The target is a glycosyltransferase family 4 protein from Methanosarcinales, and the binder is an antibody Fv, a heavy-chain variable domain paired with a light-chain one. Glycosyltransferases attach sugars to other molecules, and the sequence here may be only one domain of the enzyme.

Target sequence: MRILMLNYEYPPLGGGGSNACKYILKEFAKKNLEVDLVTSSSVNTFETEKMGSTISIYKLPVNKKDIHYWTQREIITYSLKAHSFIKNITKFRGSCS

Starting antibody: VH: DVQLQESGPSLVKPSQTLSLTCSVTGDSITSGYWSWIRKFPGNRLEYMGYVDYDGDTYYNPSLKSRISITRDTSKNQYYLDLNSVTTEDTATYYCANLYDGYWGQGTLVTVSA VL: DIVLTQSPATLSVTPGNSVSLSCRASQSVNYFLHWYQQKSHESPRLLIKYISLLMSGIPSRFRGRGRGTRFRLSINSVETEDFGMYFCQQSNELPYTFGGGTKLEIK

Predicted starting complex, target first:
Amino acid sequence: MRILMLNYEYPPLGGGGSNACKYILKEFAKKNLEVDLVTSSSVNTFETEKMGSTISIYKLPVNKKDIHYWTQREIITYSLKAHSFIKNITKFRGSCS
Amino acid sequence: DVQLQESGPSLVKPSQTLSLTCSVTGDSITSGYWSWIRKFPGNRLEYMGYVDYDGDTYYNPSLKSRISITRDTSKNQYYLDLNSVTTEDTATYYCANLYDGYWGQGTLVTVSA
Amino acid sequence: DIVLTQSPATLSVTPGNSVSLSCRASQSVNYFLHWYQQKSHESPRLLIKYISLLMSGIPSRFRGRGRGTRFRLSINSVETEDFGMYFCQQSNELPYTFGGGTKLEIK
Repeated sequence: MRILMLNYEYPPLGGGGSNACKYILKEFAKKNLEVDLVTSSSVNTFETEKMGSTISIYKLPVNKKDIHYWTQREIITYSLKAHSFIKNITKFRGSCS
Repeated sequence: DVQLQESGPSLVKPSQTLSLTCSVTGDSITSGYWSWIRKFPGNRLEYMGYVDYDGDTYYNPSLKSRISITRDTSKNQYYLDLNSVTTEDTATYYCANLYDGYWGQGTLVTVSA
Repeated sequence: DIVLTQSPATLSVTPGNSVSLSCRASQSVNYFLHWYQQKSHESPRLLIKYISLLMSGIPSRFRGRGRGTRFRLSINSVETEDFGMYFCQQSNELPYTFGGGTKLEIK
């Protein structure tokens, strides 16, 4: 079973929520759970990260200004880009989770 | 470990139906997208279509109505039927799960009189 | 259909040197560009998905980059096991399409 996680922030972006996301992913990696995370890039480019053999992290560019503070515009940008990305990846990846 | 294996005849006559089986082990075909791809002489790859986790299908319009992809979930197998073949359908046929990068070994099918 | 054009068609290299392979799309494929290696008598092997995500078990000398319509696969310090065919593939829209390939061969 593959899990799709959405969180608009992941370290170094944000604070408590982004740190919690990273720790949860580390536990999933220990259990060899297959997880795709769609999050935001701290730089203005698309980036990817692999955690263990089963965790894939996709970081969408959202024109972030401050790594610790989110504007409403930045959150909307994430939501639109994540929606588009998720439509494609679920059609390519398959299976509900 | 996920494994895919193609099986079927290696020689088919023009106008006949090419029929192949993909046997899947290590994962269920009710999870993900299960594709057929072929490689022509000269290294050109063509995506043929899929059957998904719900049994819905996609077919490449280049194959028009000649293609059918079906499955049997109790055997964990999915199938390719390509009708009315010509010598231009000679290729190595692969079954694959593209997202995870699982491919069968491929089977060469020659269409010849 | 989206056409993927790979260049060069053949790339001859001495082991230890680095190479870069090009893939150009006829229209934007966004982030949905993947790279395969295929050696003689073997199935395609997924190296990189989504431009830059290195698959498990693929050596770190492989690196993908690019965006939109222009993508590159880099191999730092080519090893003898790296010779073979390399294909790009897009999953932005159906039908998915593959590039014509680049043959990496020993100089």

None of these antibodies has been made or tested: the structures are modelled, and every effect on binding is a prediction. Residues are numbered sequentially along each chain, so the numbers can differ from standard antibody schemes.

The site centers on a target helix that carries F85, N88, I89, K91, F92 and R93, and on the loop that follows it, G94 to C96. Beside them lie F46, T48, K50, Y58, L60 and P61, with R2 and D36 close by. It is a greasy, aromatic surface with a positively charged rim. In the starting model, the light chain covers much of the greasy part. Light-chain Y31 packs against F46, L60, P61 and F85, while light-chain S91 and N92 hydrogen-bond to N88 through their backbones. The heavy chain takes the end of the helix and the loop, and its Y99 reaches in to touch R2, I89, F92 and R93 and to hydrogen-bond with D36 and Y58. Heavy-chain D100 forms a salt bridge with R2.

The first mutation is light-chain L54P, in CDR-L2. L54 sits at the edge of the interface, with only slight contact to the target's K50. Predicted binding is essentially unchanged, and the starting design remains the running best. P54 has the same slight contact with K50, so a change of shape here probably matters little because the residue does so little to begin with.

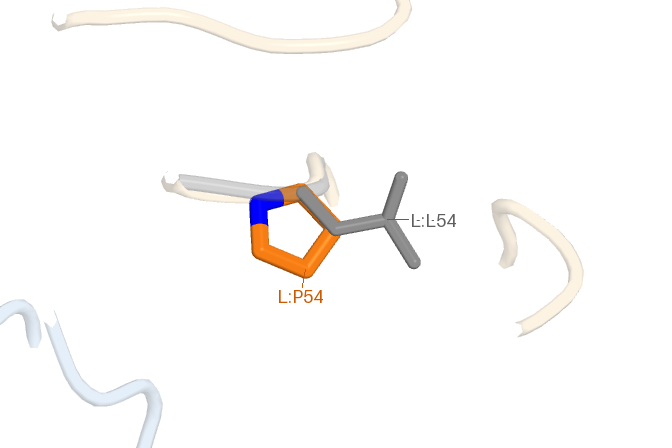
Light-chain L54P in close-up, with the old side chain in gray and the new one in orange; no target residue (blue) is close enough to be drawn. Only one of the repeated predictions is pictured each time, with dashes for its possible hydrogen bonds; some don't hold up in repeat predictions, and the text doesn't count them.

Next comes heavy-chain D52Q, in CDR-H2. D52 has no steady contact with the target. The mutant ranks higher than the starting design and becomes the running best. Q52 has no steady contact either, so the modelled interface does not explain the gain. What changes for certain is that a negative charge is replaced by a neutral, polar side chain.

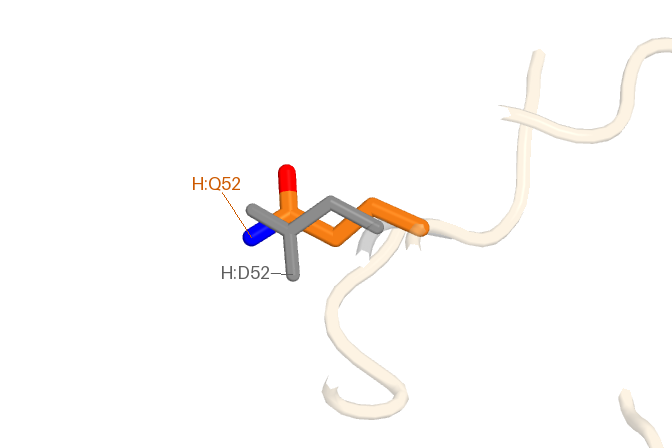
Heavy-chain D52Q, with no target residue close enough to be drawn.

Light-chain S56W puts a large aromatic residue at the far end of CDR-L2, where the small S56 lightly touches the target's K50 and S53. The mutant ranks level with the running best, which stays in place. W56 does pack against G52 and S53, and neighboring light-chain L53 picks up contact with E49. The extra contact brings no predicted benefit, perhaps because small, polar surroundings offer a big ring little to hold.

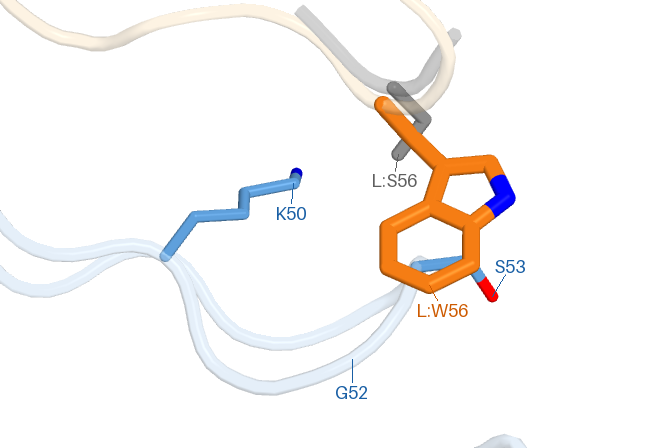
Light-chain S56W beside the target's K50, G52 and S53.

Light-chain S91D is in CDR-L3, in the middle of the interface. S91 hydrogen-bonds to N88 through its backbone and packs against F92. With D91, predicted binding is sharply reduced, and the running best is kept. The model cannot place this mutant on the target with confidence, so there are no new contacts to compare. A likely reason is that a negative charge is poorly suited to a spot pressed against an aromatic ring.

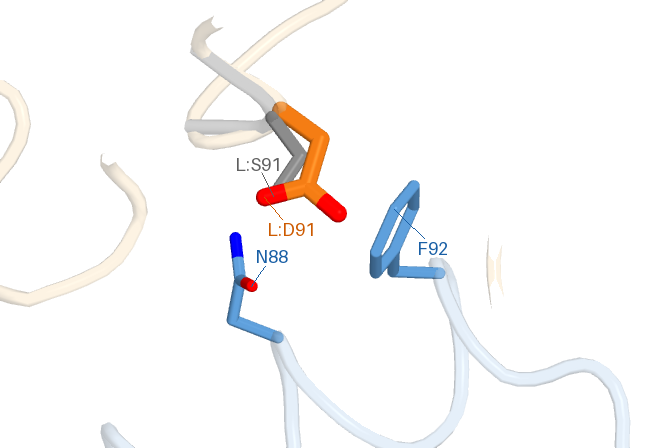
Light-chain S91D laid onto the earlier design's pose, near the target's N88 and F92.

Light-chain K49V changes a framework residue just before CDR-L2, one that only grazes the target's Y58. The mutant ranks lower than the running best and is set aside. V49 grazes Y58 in the same way, and light-chain Y50 gains a hydrogen bond to N88. The losses are on the other chain: heavy-chain Y33 no longer packs on R93, heavy-chain Y53 no longer packs on G94, and heavy-chain Y99 lets go of R2. The mutation swaps a charged side chain for a greasy one, but the contacts do not show how that would disturb the heavy chain.

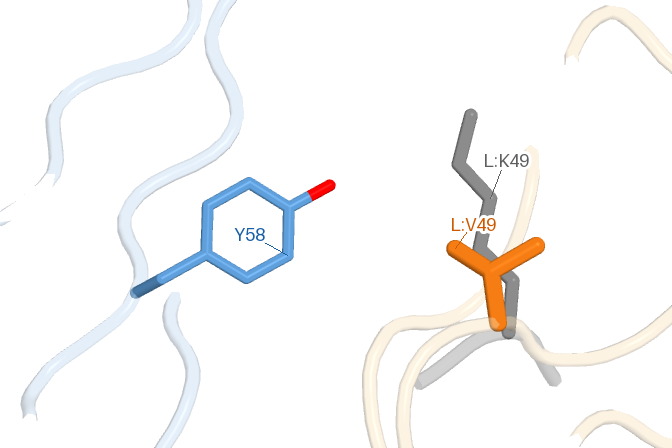
Light-chain K49V next to the target's Y58.

Light-chain Y31N, in CDR-L1, alters a residue whose ring packs against F46, L60 and F85. Predicted binding falls a long way, and the running best does not change. No reliable placement of the mutant emerges from the modelling. Asparagine is smaller, polar and has no ring, so it probably cannot fill the same greasy patch.

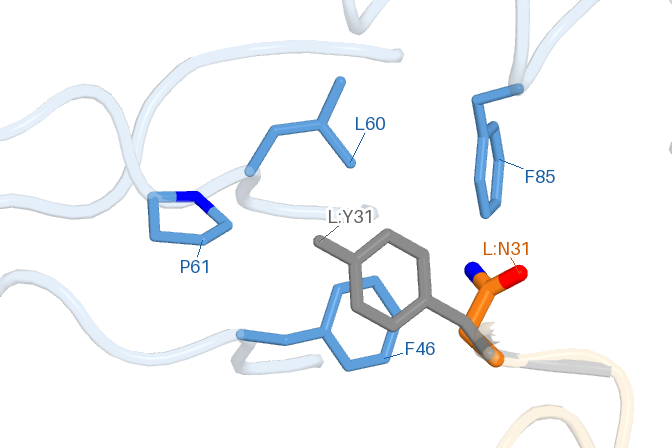
Light-chain Y31N laid onto the earlier design's pose, with the target's F46, L60, P61 and F85.

Light-chain H34E is also in CDR-L1, where H34 packs against the target's F92. This mutant ranks far lower, so H34 stays. Here too the model finds no dependable position for the antibody. The simplest reading is that glutamate trades a ring for a negative charge, a poor partner for the aromatic face of F92.

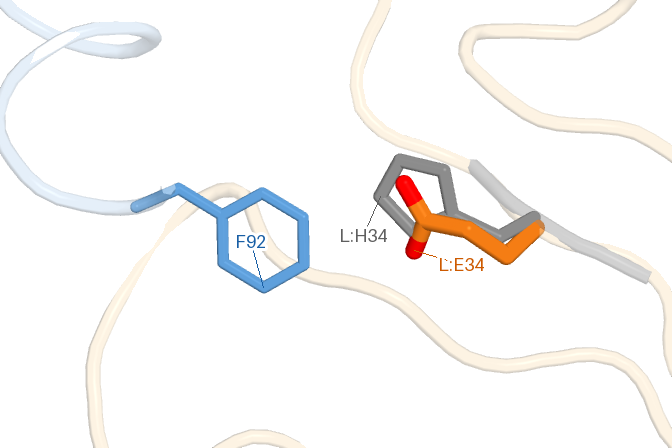
Light-chain H34E laid onto the earlier design's pose, facing the target's F92.

Light-chain F32Y adds a single hydroxyl group to a CDR-L1 ring that packs against F85 and N88. Predicted binding is reduced, though not drastically, and the running best carries on with F32. Y32 keeps both contacts. Nearby, light-chain Y50 gains a hydrogen bond to N88 but gives up its packing on I89. The added polar group may fit less well in this largely greasy setting, although the contacts alone do not settle it.

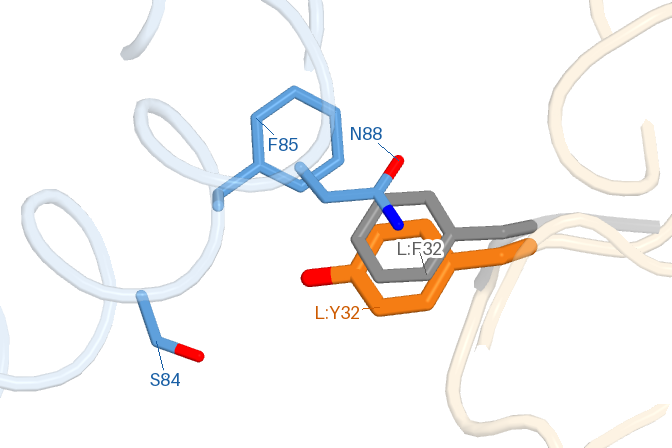
Light-chain F32Y near the target's S84, F85 and N88.

Heavy-chain Y33S makes a large CDR-H1 side chain small. Y33 packs against K91, R93 and G94, and its side chain hydrogen-bonds to the backbone of K91. The mutant ranks higher than the running best and replaces it, so S33 now joins Q52. The packing gives way to a set of hydrogen bonds. S33 pairs with R93, and heavy-chain G32 with G94, backbone to backbone. Heavy-chain Y50 bonds to K91, and the side chain of Q52, which had no steady contact before, now reaches the backbone of K91. The smaller residue probably lets the heavy chain settle closer to the end of the helix.

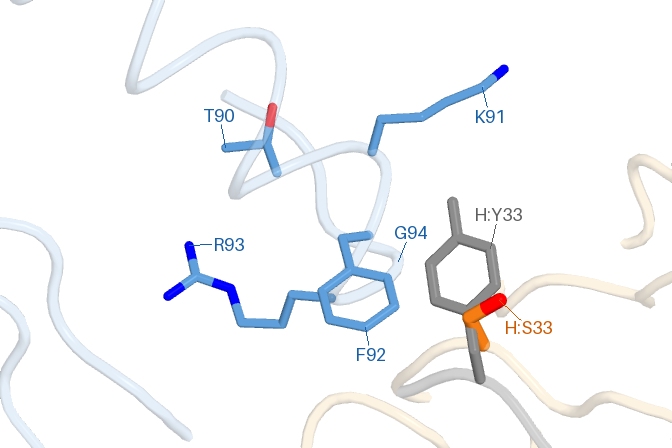
Heavy-chain Y33S at the end of the target helix, with T90, K91, F92, R93 and G94.

Heavy-chain Y99L, in CDR-H3, changes a residue that packs against R2, I89, F92 and R93 and hydrogen-bonds to D36. Predicted binding drops steeply, and Y99 is retained. L99 still packs against F92 and R93, but the contacts with R2 and I89 and the hydrogen bond to D36 are gone. The positively charged light-chain K49 also ends up close to R2, which carries the same charge. Leucine is greasy but has neither a ring nor a hydroxyl, so it probably cannot do both of tyrosine's jobs.

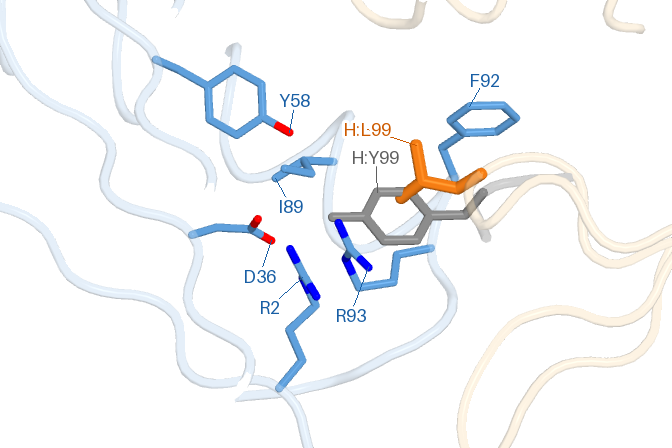
Heavy-chain Y99L among the target's R2, D36, Y58, I89, F92 and R93.

Light-chain S52P returns to CDR-L2, where S52 hydrogen-bonds to T48 through both its backbone and its side chain. The mutant ranks far below the running best, which is unchanged. P52 packs against F46 and T48, but both of those hydrogen bonds disappear, along with the backbone bond from light-chain L53 to T48. Heavy-chain Y50 loses its bond to K91 and light-chain I51 its packing on F46, while heavy-chain Y99 gains a bond to Y58. Proline has no hydroxyl and is unusually rigid, which probably costs this loop its grip on T48.

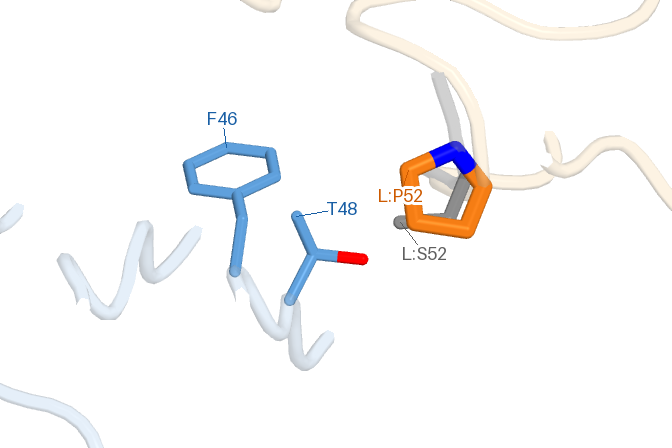
Light-chain S52P beside the target's F46 and T48.

Light-chain S91Y revisits the CDR-L3 position that bonds to N88 through its backbone and packs on F92, this time with a large aromatic residue. Predicted binding is again much reduced, and S91 remains. Y91 keeps both contacts, and the only listed loss is the packing of light-chain I51 on F46. Size is the likely problem, since a bulky ring has to fit where a very small side chain sat.

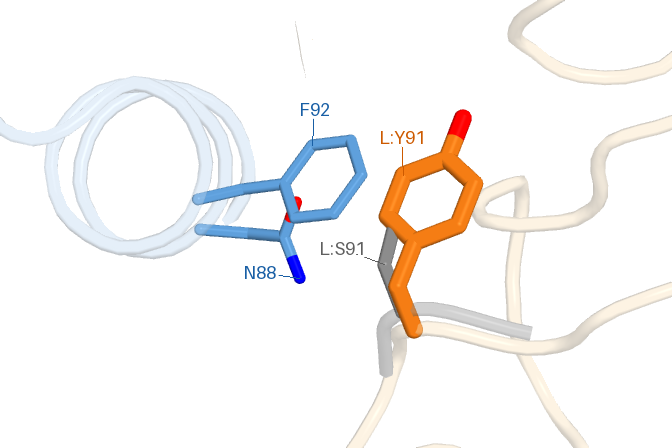
Light-chain S91Y against the target's N88 and F92.

Light-chain S91A tries the same position with a side chain even smaller than serine. The mutant and the running best rank about equally, and S91 is kept. A91 holds the backbone hydrogen bond to N88 and the packing on F92. The serine hydroxyl therefore seems dispensable, which fits a position that needs to be small and uncharged.

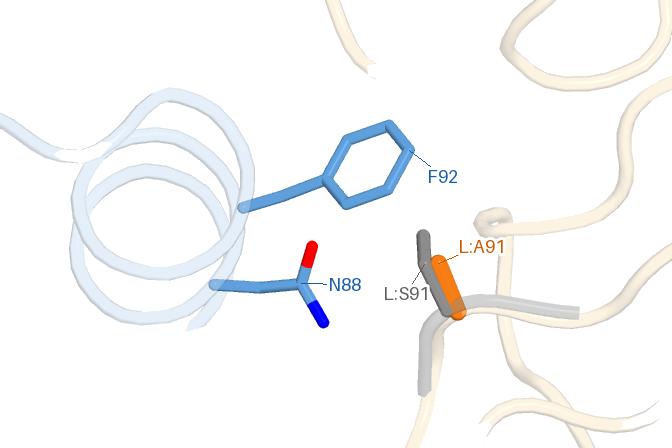
Light-chain S91A with the target's N88 and F92.

Heavy-chain Y53F, in CDR-H2, removes a hydroxyl from a ring that packs against G94, S95 and C96. Its rank is about the same, and the running best holds. F53 packs against the same three residues, so the ring appears to do the work here, with the hydroxyl adding little.

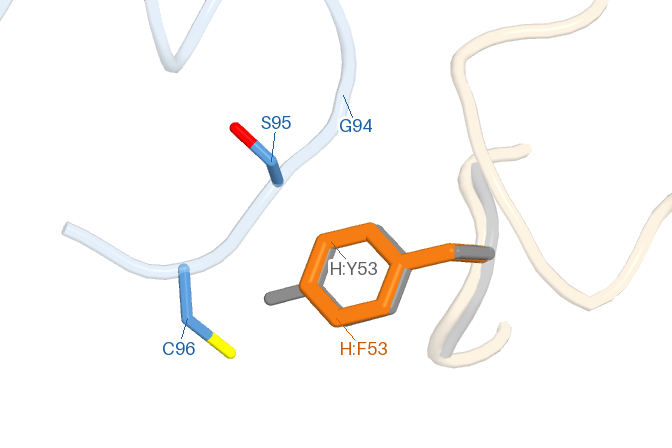
Heavy-chain Y53F over the target's G94, S95 and C96.

Light-chain Y50N, in CDR-L2, replaces a ring that packs against F46, Y58, F85 and I89. Predicted binding is about level, and the running best keeps Y50. N50 stays on F46 and Y58 but loses F85 and I89, and heavy-chain Y50 loses its hydrogen bond to K91. The contacts do not explain why these losses cost so little; neighboring aromatic residues may cover enough of the patch.

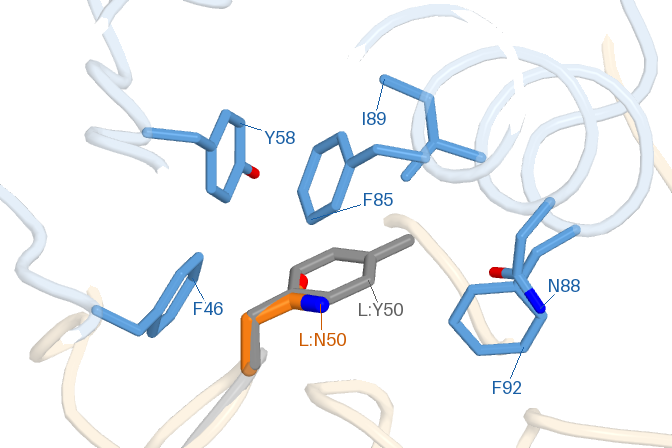
Light-chain Y50N near the target's F46, Y58, F85, N88, I89 and F92.

The overall best is therefore the mutant that carries heavy-chain D52Q + Y33S, with the light chain as it began. It ranks far higher than the starting design, and its modelled interface is a confident one.

Final antibody: VH: DVQLQESGPSLVKPSQTLSLTCSVTGDSITSGSWSWIRKFPGNRLEYMGYVQYDGDTYYNPSLKSRISITRDTSKNQYYLDLNSVTTEDTATYYCANLYDGYWGQGTLVTVSA VL: DIVLTQSPATLSVTPGNSVSLSCRASQSVNYFLHWYQQKSHESPRLLIKYISLLMSGIPSRFRGRGRGTRFRLSINSVETEDFGMYFCQQSNELPYTFGGGTKLEIK

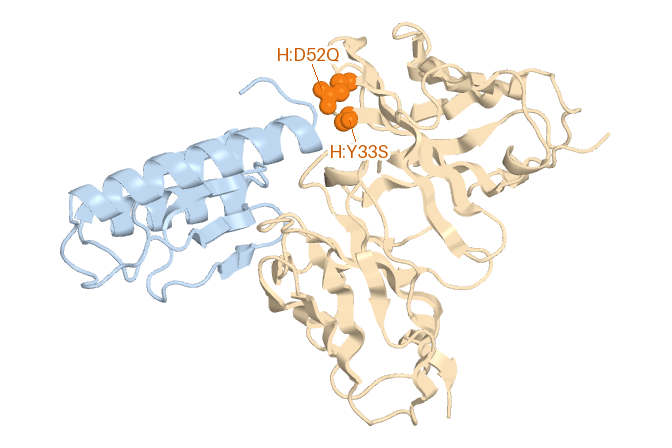
The whole final complex, with the target in pale blue, the antibody in pale orange and the side chains that differ from the start shown as orange spheres.

What does this target want from a binder? The predictions favor aromatic side chains over its greasy patch. Light-chain Y31 on F46, L60 and F85 does not tolerate asparagine, and heavy-chain Y99 needs both its ring and its hydrogen bond to D36, as far as one leucine mutant can show. Light-chain F32 is better without a hydroxyl. Around F92, acidic residues are best avoided: glutamate at light-chain 34 and aspartate at light-chain 91 both fare badly. Position 91 also wants a small side chain, with serine and alanine equally good and tyrosine far too much. Light-chain S52 should keep its hydrogen bonds to T48, so proline is a poor choice there, and framework K49 is best left alone, for reasons that remain unclear.

At the end of the helix, the predictions favor a small residue at heavy-chain 33, which goes with hydrogen bonds to K91, R93 and G94. Glutamine at heavy-chain 52 helps even before it has a steady contact, but serine at 33 was only tried with that glutamine present, so its effect alone is unknown. Light-chain 50, 54 and 56 and the hydroxyl of heavy-chain Y53 look more forgiving, at least for the changes tried, and leave room for other design goals.